Side-chain substitutions in a minibinder against a Bacilli phosphatase

A helical surface that mixes acidic side chains with aromatic and aliphatic ones poses a chemical problem: a binder must cover the nonpolar groups without stranding the charges away from water or a polar partner. The target, a low molecular weight phosphatase family protein from Bacilli, presented such a surface to a 64-residue minibinder. All structures and outcomes here were computed rather than measured.

Target sequence: MTQKLIYFLSQTHIRSAIAEAWAKRLSLSNVKFISGSWHKSKSTPFIAEALNEFAIEPPESLSYSPSSELLADADLIVTIYDSAHETAPKFPANIQEKIIYWDIDDPEQEIALPKKWASYQEVCDNIALSVKNLEHVLIEA

Starting binder sequence: SLAFLRGALEYALENKVGDREARRILVREFRKKVERNPDMSDEEFEEYKEQFKEAFRLFKELSQ

Predicted starting complex, target first:
């Protein structure tokens, strides 16, 4: 029985970490979820604050930087980008076939703390919806 | 007091929405509060954030 590897990837380890947290709550056997980012980010309490409202502990997952080996090993790569502020990452043709793009706001684009906090709540919920839709793909209709 | 969130909470309860949709509705009202108060102090932010958390907690309790 072969385990599928699903890799959530965003510019910083915020949206991809939230995605991993929601995805690990799916009742899927033979699926492993990891997350990572192109760039480092500072620690933030807002991921935990958004997830704790649903009794989700943020994973103590490592941030897996994208390497040619990891991109080749992943069965599906979910790339999360903010189309207003980021260009969708491009991949070699053989990797591109297993890329899914999610256009989701980067909550760190907000500078004012109240707006940033609210953006984390919205982004968390938008990612939860996208993860639920991904479940249908992973079940293999 | 939950005054600025009361209408949204009542709407979410009346329409029996799920927890994520209830939070989205409450966040929209929170954003309106922030937009109307661009000079919101840190103390006001913490107060409104606690009111938000209480509204969502109450939604989860009353919707079960």

Each round made one mutation in the template, the best design so far, and only predicted improvements were carried forward.

In round 1, the D19L variant kept about the same predicted interaction strength as the template. Aspartate and leucine at this position in binder helix 2 both lay against target F54, suggesting that the charge mattered little. D19 was retained.

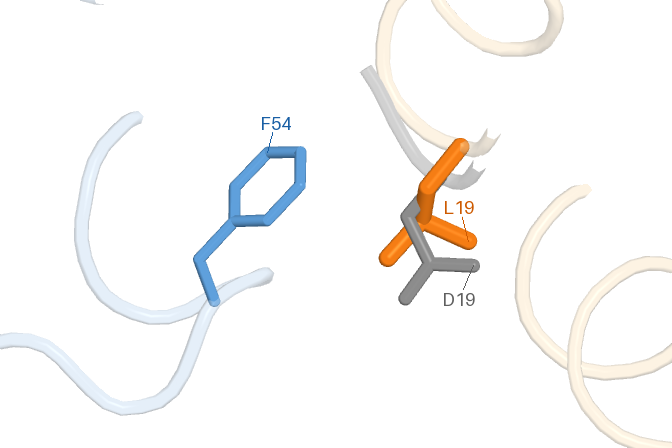
D19L beside target F54, with the old side chain in gray, the new one in orange and the target in blue. The close-ups each come from a single predicted structure, whose polar contacts are dashed; the text goes by what most predictions agree on, which may be fewer bonds.

In round 2, F45Y lowered the computed affinity. Tyrosine in binder helix 3 met target L113, P114 and W117, just as phenylalanine had. The contacts did not explain the loss, although a hydroxyl may be costly to bury in so nonpolar a patch.

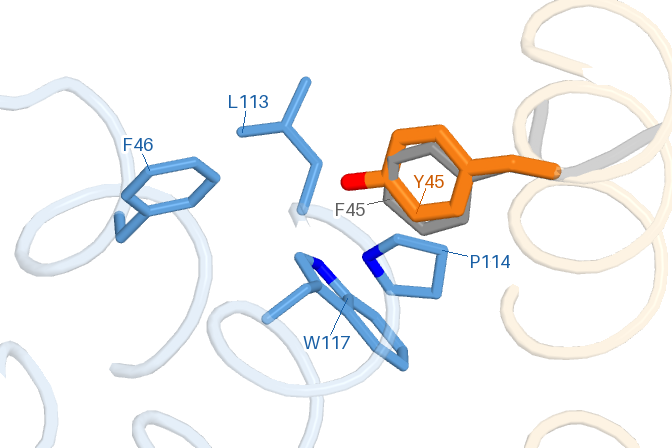
F45Y with target F46, L113, P114 and W117.

In round 3, R23W was predicted to be detrimental to binding. The helix 2 arginine had formed a salt bridge with target D125 and hydrogen bonds to target Q121 and the A50 backbone. Tryptophan rested against target E53, F54 and Q121 without those bonds, and its bulk apparently did not compensate.

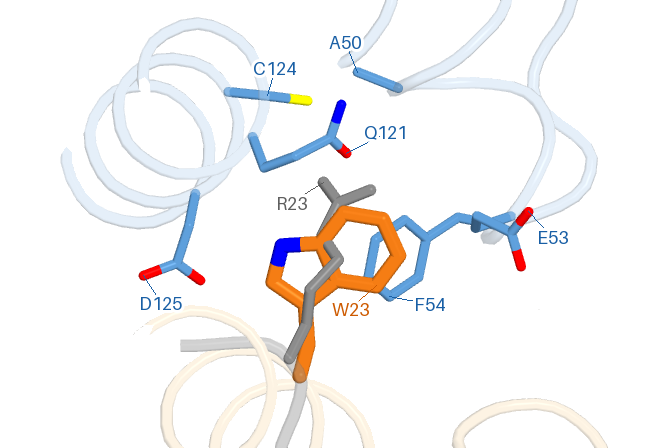
R23W with target A50, E53, F54, Q121 and D125.

After V27W in round 4, the binder was expected to hold the target far more loosely than the template did. The helix 2 valine had nestled against target A118, Q121 and E122. The variant could not be placed reliably, so crowding by the large indole was only a plausible explanation.

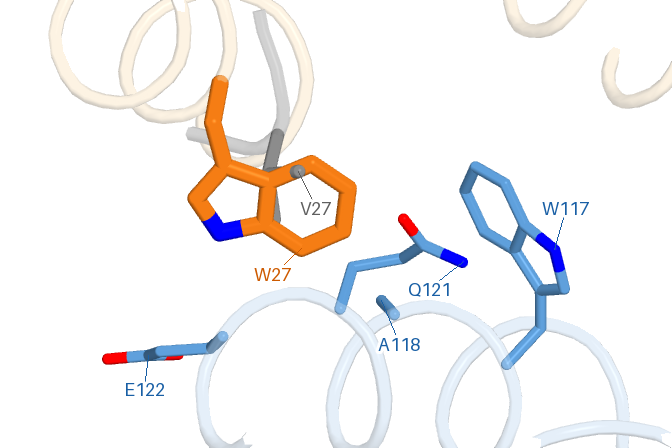
V27W with target W117, A118, Q121 and E122.

In round 5, the F45S variant was impaired in modelled binding. Where phenylalanine had covered target L113, P114 and W117, serine only grazed P114, and binder M40 also lost contact with that proline. A small polar group probably left this hydrophobic patch poorly covered.

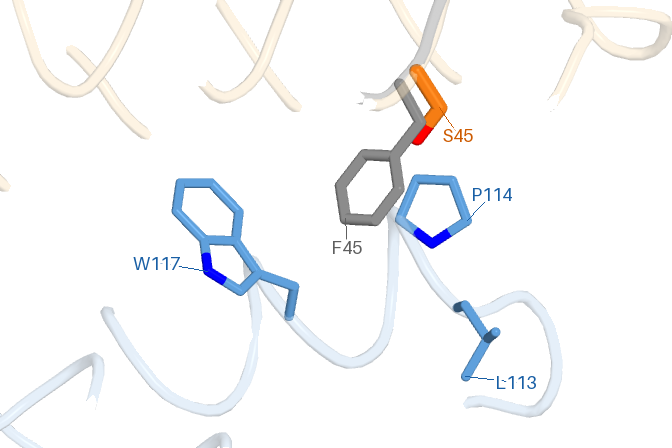
F45S with target L113, P114 and W117.

In round 6, the predicted interaction of the V27A variant was far weaker than the template's. No dependable binding arrangement emerged. Alanine lacks the branches with which valine met target A118, Q121 and E122, so it may have underfilled the space.

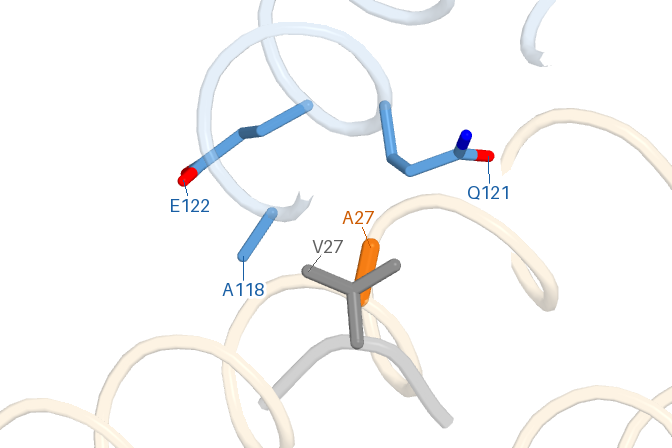
V27A with target A118, Q121 and E122.

In round 7, R24V sharply lowered the computed affinity. The helix 2 arginine had lain along target D125 and donated a hydrogen bond to target N126. Valine kept only the D125 contact, and binder R20 parted from target F54. Length and positive charge probably suited this acidic stretch better than a short hydrophobe did.

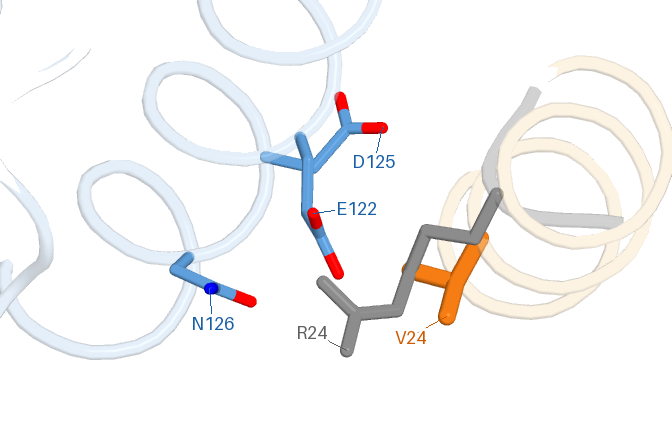
R24V with target E122, D125 and N126.

In round 8, R20K was predicted to be strongly detrimental to binding. The helix 2 arginine had leaned on target F54 and A128, whereas lysine found no lasting partner. Because the charge was preserved, the result suggested that this position depended on packing.

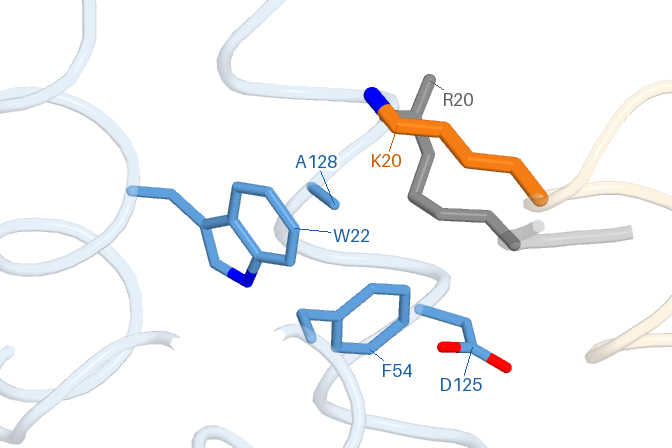
R20K with target W22, F54, D125 and A128.

After F30L in round 9, the modelled binder gripped the target much more loosely. The helix 2 phenylalanine had spanned target P114 and W117, but leucine reached only W117, and the binder shifted on the surface. The broad ring may have helped fix the helix in place.

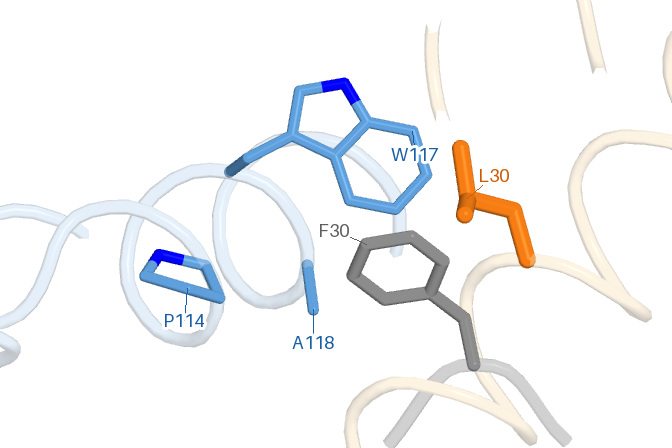
F30L with target P114, W117 and A118.

In round 10, the F56I variant was severely impaired in predicted binding. The helix 3 phenylalanine had rested on target E53 and F54, while isoleucine merely brushed E53. Binder D19 and R20 also lost touch with target F54, suggesting that the ring supported the surrounding packing.

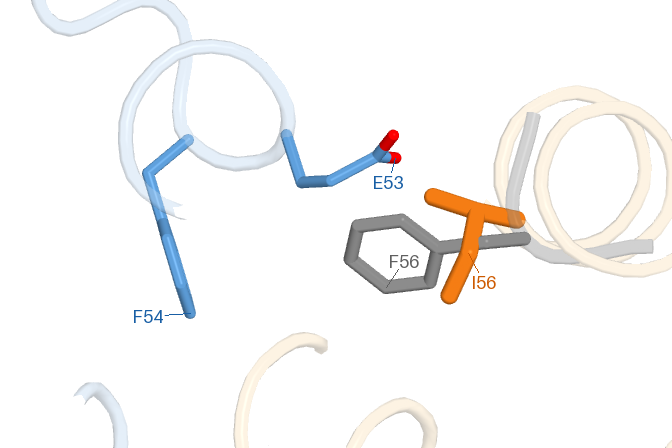
F56I with target E53 and F54.

In round 11, the V27H variant made a far weaker computed interaction than the template. Histidine kept target Q121 but exchanged target A118 and E122 for W117. A larger, polar ring seemed unable to sit where the compact valine had.

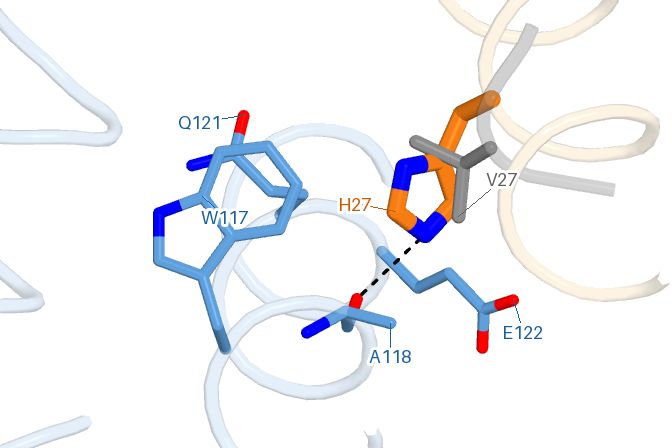
V27H with target W117, A118, Q121 and E122.

In round 12, K49R left the computed affinity about the same. Both residues, projecting from helix 3, formed a salt bridge with target E49 and lay against target W117. Either long cation apparently served, and contacts added elsewhere brought no clear benefit. K49 was retained.

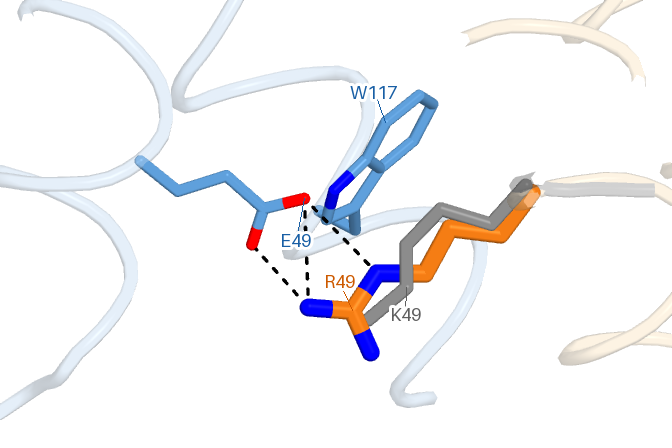
K49R with target E49 and W117.

In round 13, R24A was predicted to be highly detrimental to binding. Alanine scarcely reached target D125 and could not reproduce arginine's hydrogen bond to target N126. As with valine, a short neutral side chain appeared inadequate beside these polar residues.

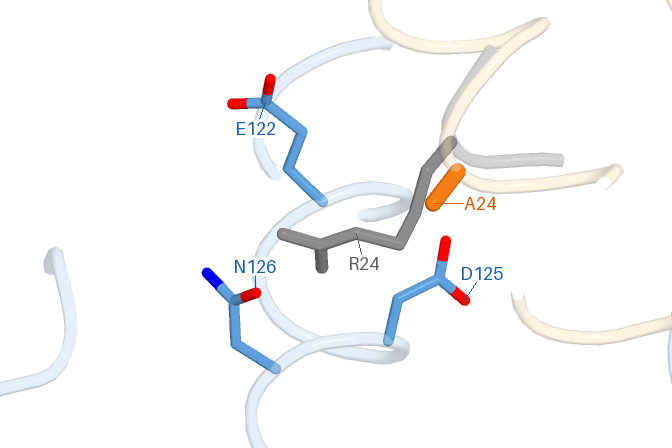
R24A with target E122, D125 and N126.

After V27Y in round 14, the binder was expected to hold on far more loosely. It adopted a different orientation, with tyrosine away from valine's site, touching target E53 and W117 and hydrogen bonding to W117 and the target E49 backbone. These new bonds probably reflected displacement by a ring too large for the original space.

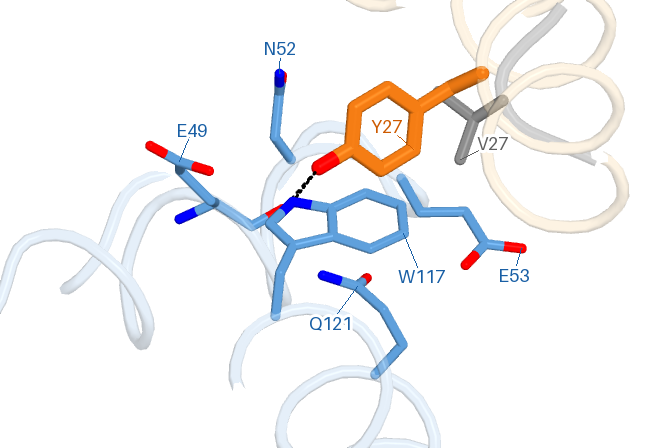
V27Y with target E49, N52, E53, W117 and Q121, the old binder superimposed on the new pose.

In round 15, the K53E variant was greatly impaired in modelled binding. The lysine in binder helix 3 had only skimmed target E53, but the new glutamate pressed against that same acidic residue. Repulsion between like charges was the likely cause, even at a position that had made little contact.

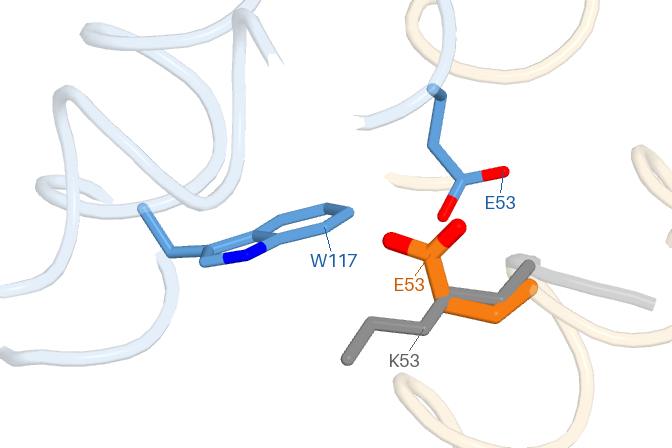
Binder K53E with target E53 and W117.

In round 16, the predicted interaction of the R20L variant gained strength over the template. Arginine had contacted target F54 and A128, whereas leucine settled among target D125, A128, L129 and K132, and binder R23 added packing against target E53 and D125. Leucine probably fitted the nonpolar parts of this target helix, consistent with lysine's indication that charge alone was insufficient. The R20L variant became the template.

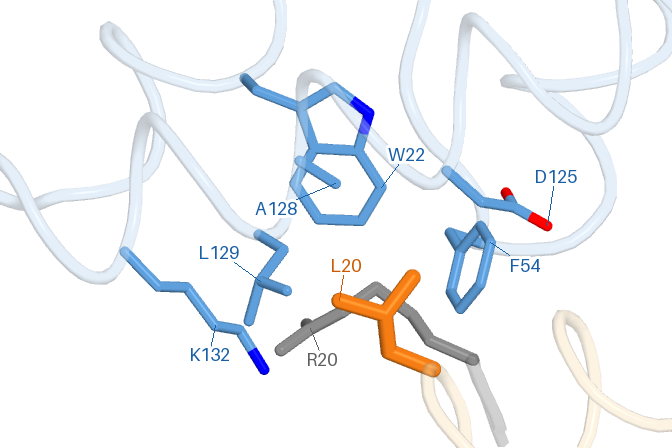
R20L with target F54, D125, A128, L129 and K132.

In round 17, F56N lowered the computed affinity relative to the new template. Asparagine made no persistent contact where phenylalanine had covered target E53 and F54. Together with the isoleucine result, this pointed to a need for the ring's reach and surface area.

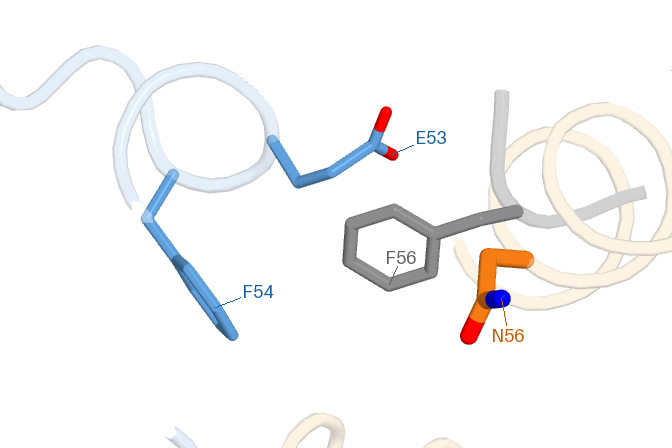
F56N with target E53 and F54.

In round 18, R23H was predicted to be beneficial for binding. Histidine gave up arginine's salt bridge to target D125 and its contact with target A50, but hydrogen bonded to target Q121 and D125 while fitting against both and against target E53 and F54. Binder L20 also reached target F54. Unlike tryptophan on the earlier template, the smaller ring seemed to combine packing with polar bonding. Binder R24 lost its hydrogen bond to target N126, suggesting that this bond was dispensable. R23H was carried forward.

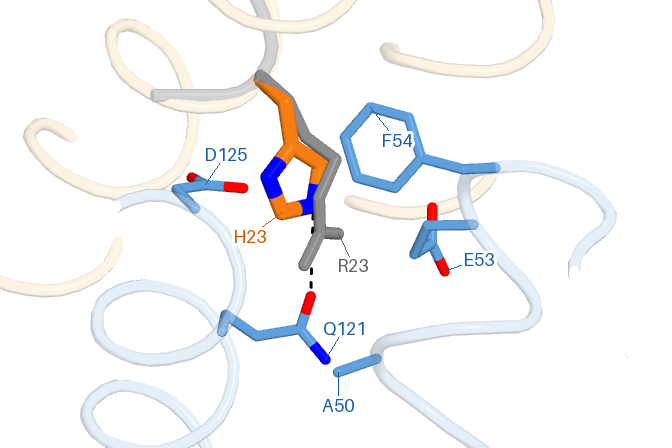
R23H with target A50, E53, F54, Q121 and D125.

The best design overall combined R20L and R23H. It had a confidently modelled interface and was predicted to bind far better than the starting design.

Final binder sequence: SLAFLRGALEYALENKVGDLEAHRILVREFRKKVERNPDMSDEEFEEYKEQFKEAFRLFKELSQ

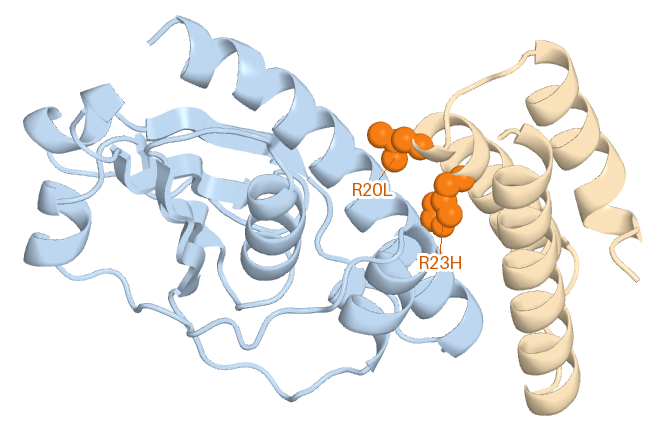
The final complex, with the target in pale blue, the binder in pale orange, and the R20L and R23H side chains as orange spheres.

Along binder helix 2, the predictions favored leucine at position 20 against target A128 and L129, and a compact hydrogen-bonding ring, histidine, at 23 against target Q121 and D125. They preferred a long, positive arginine at 24 beside target D125, and valine at 27, where both smaller and larger replacements fared far worse. Phenylalanine was favored at binder positions 30 and 45, around target W117, and at 56, over target E53 and F54. Either lysine or arginine served at binder position 49 opposite target E49, and position 19 tolerated leucine.

The predictions disfavored tryptophan at binder position 23, short neutral residues at 24, rings at 27, smaller or more polar substitutes for those phenylalanines, and an acid at 53 facing target E53. Even the conservative R20K and F45Y weakened predicted binding, so chemical resemblance was an unreliable guide to fit on this surface.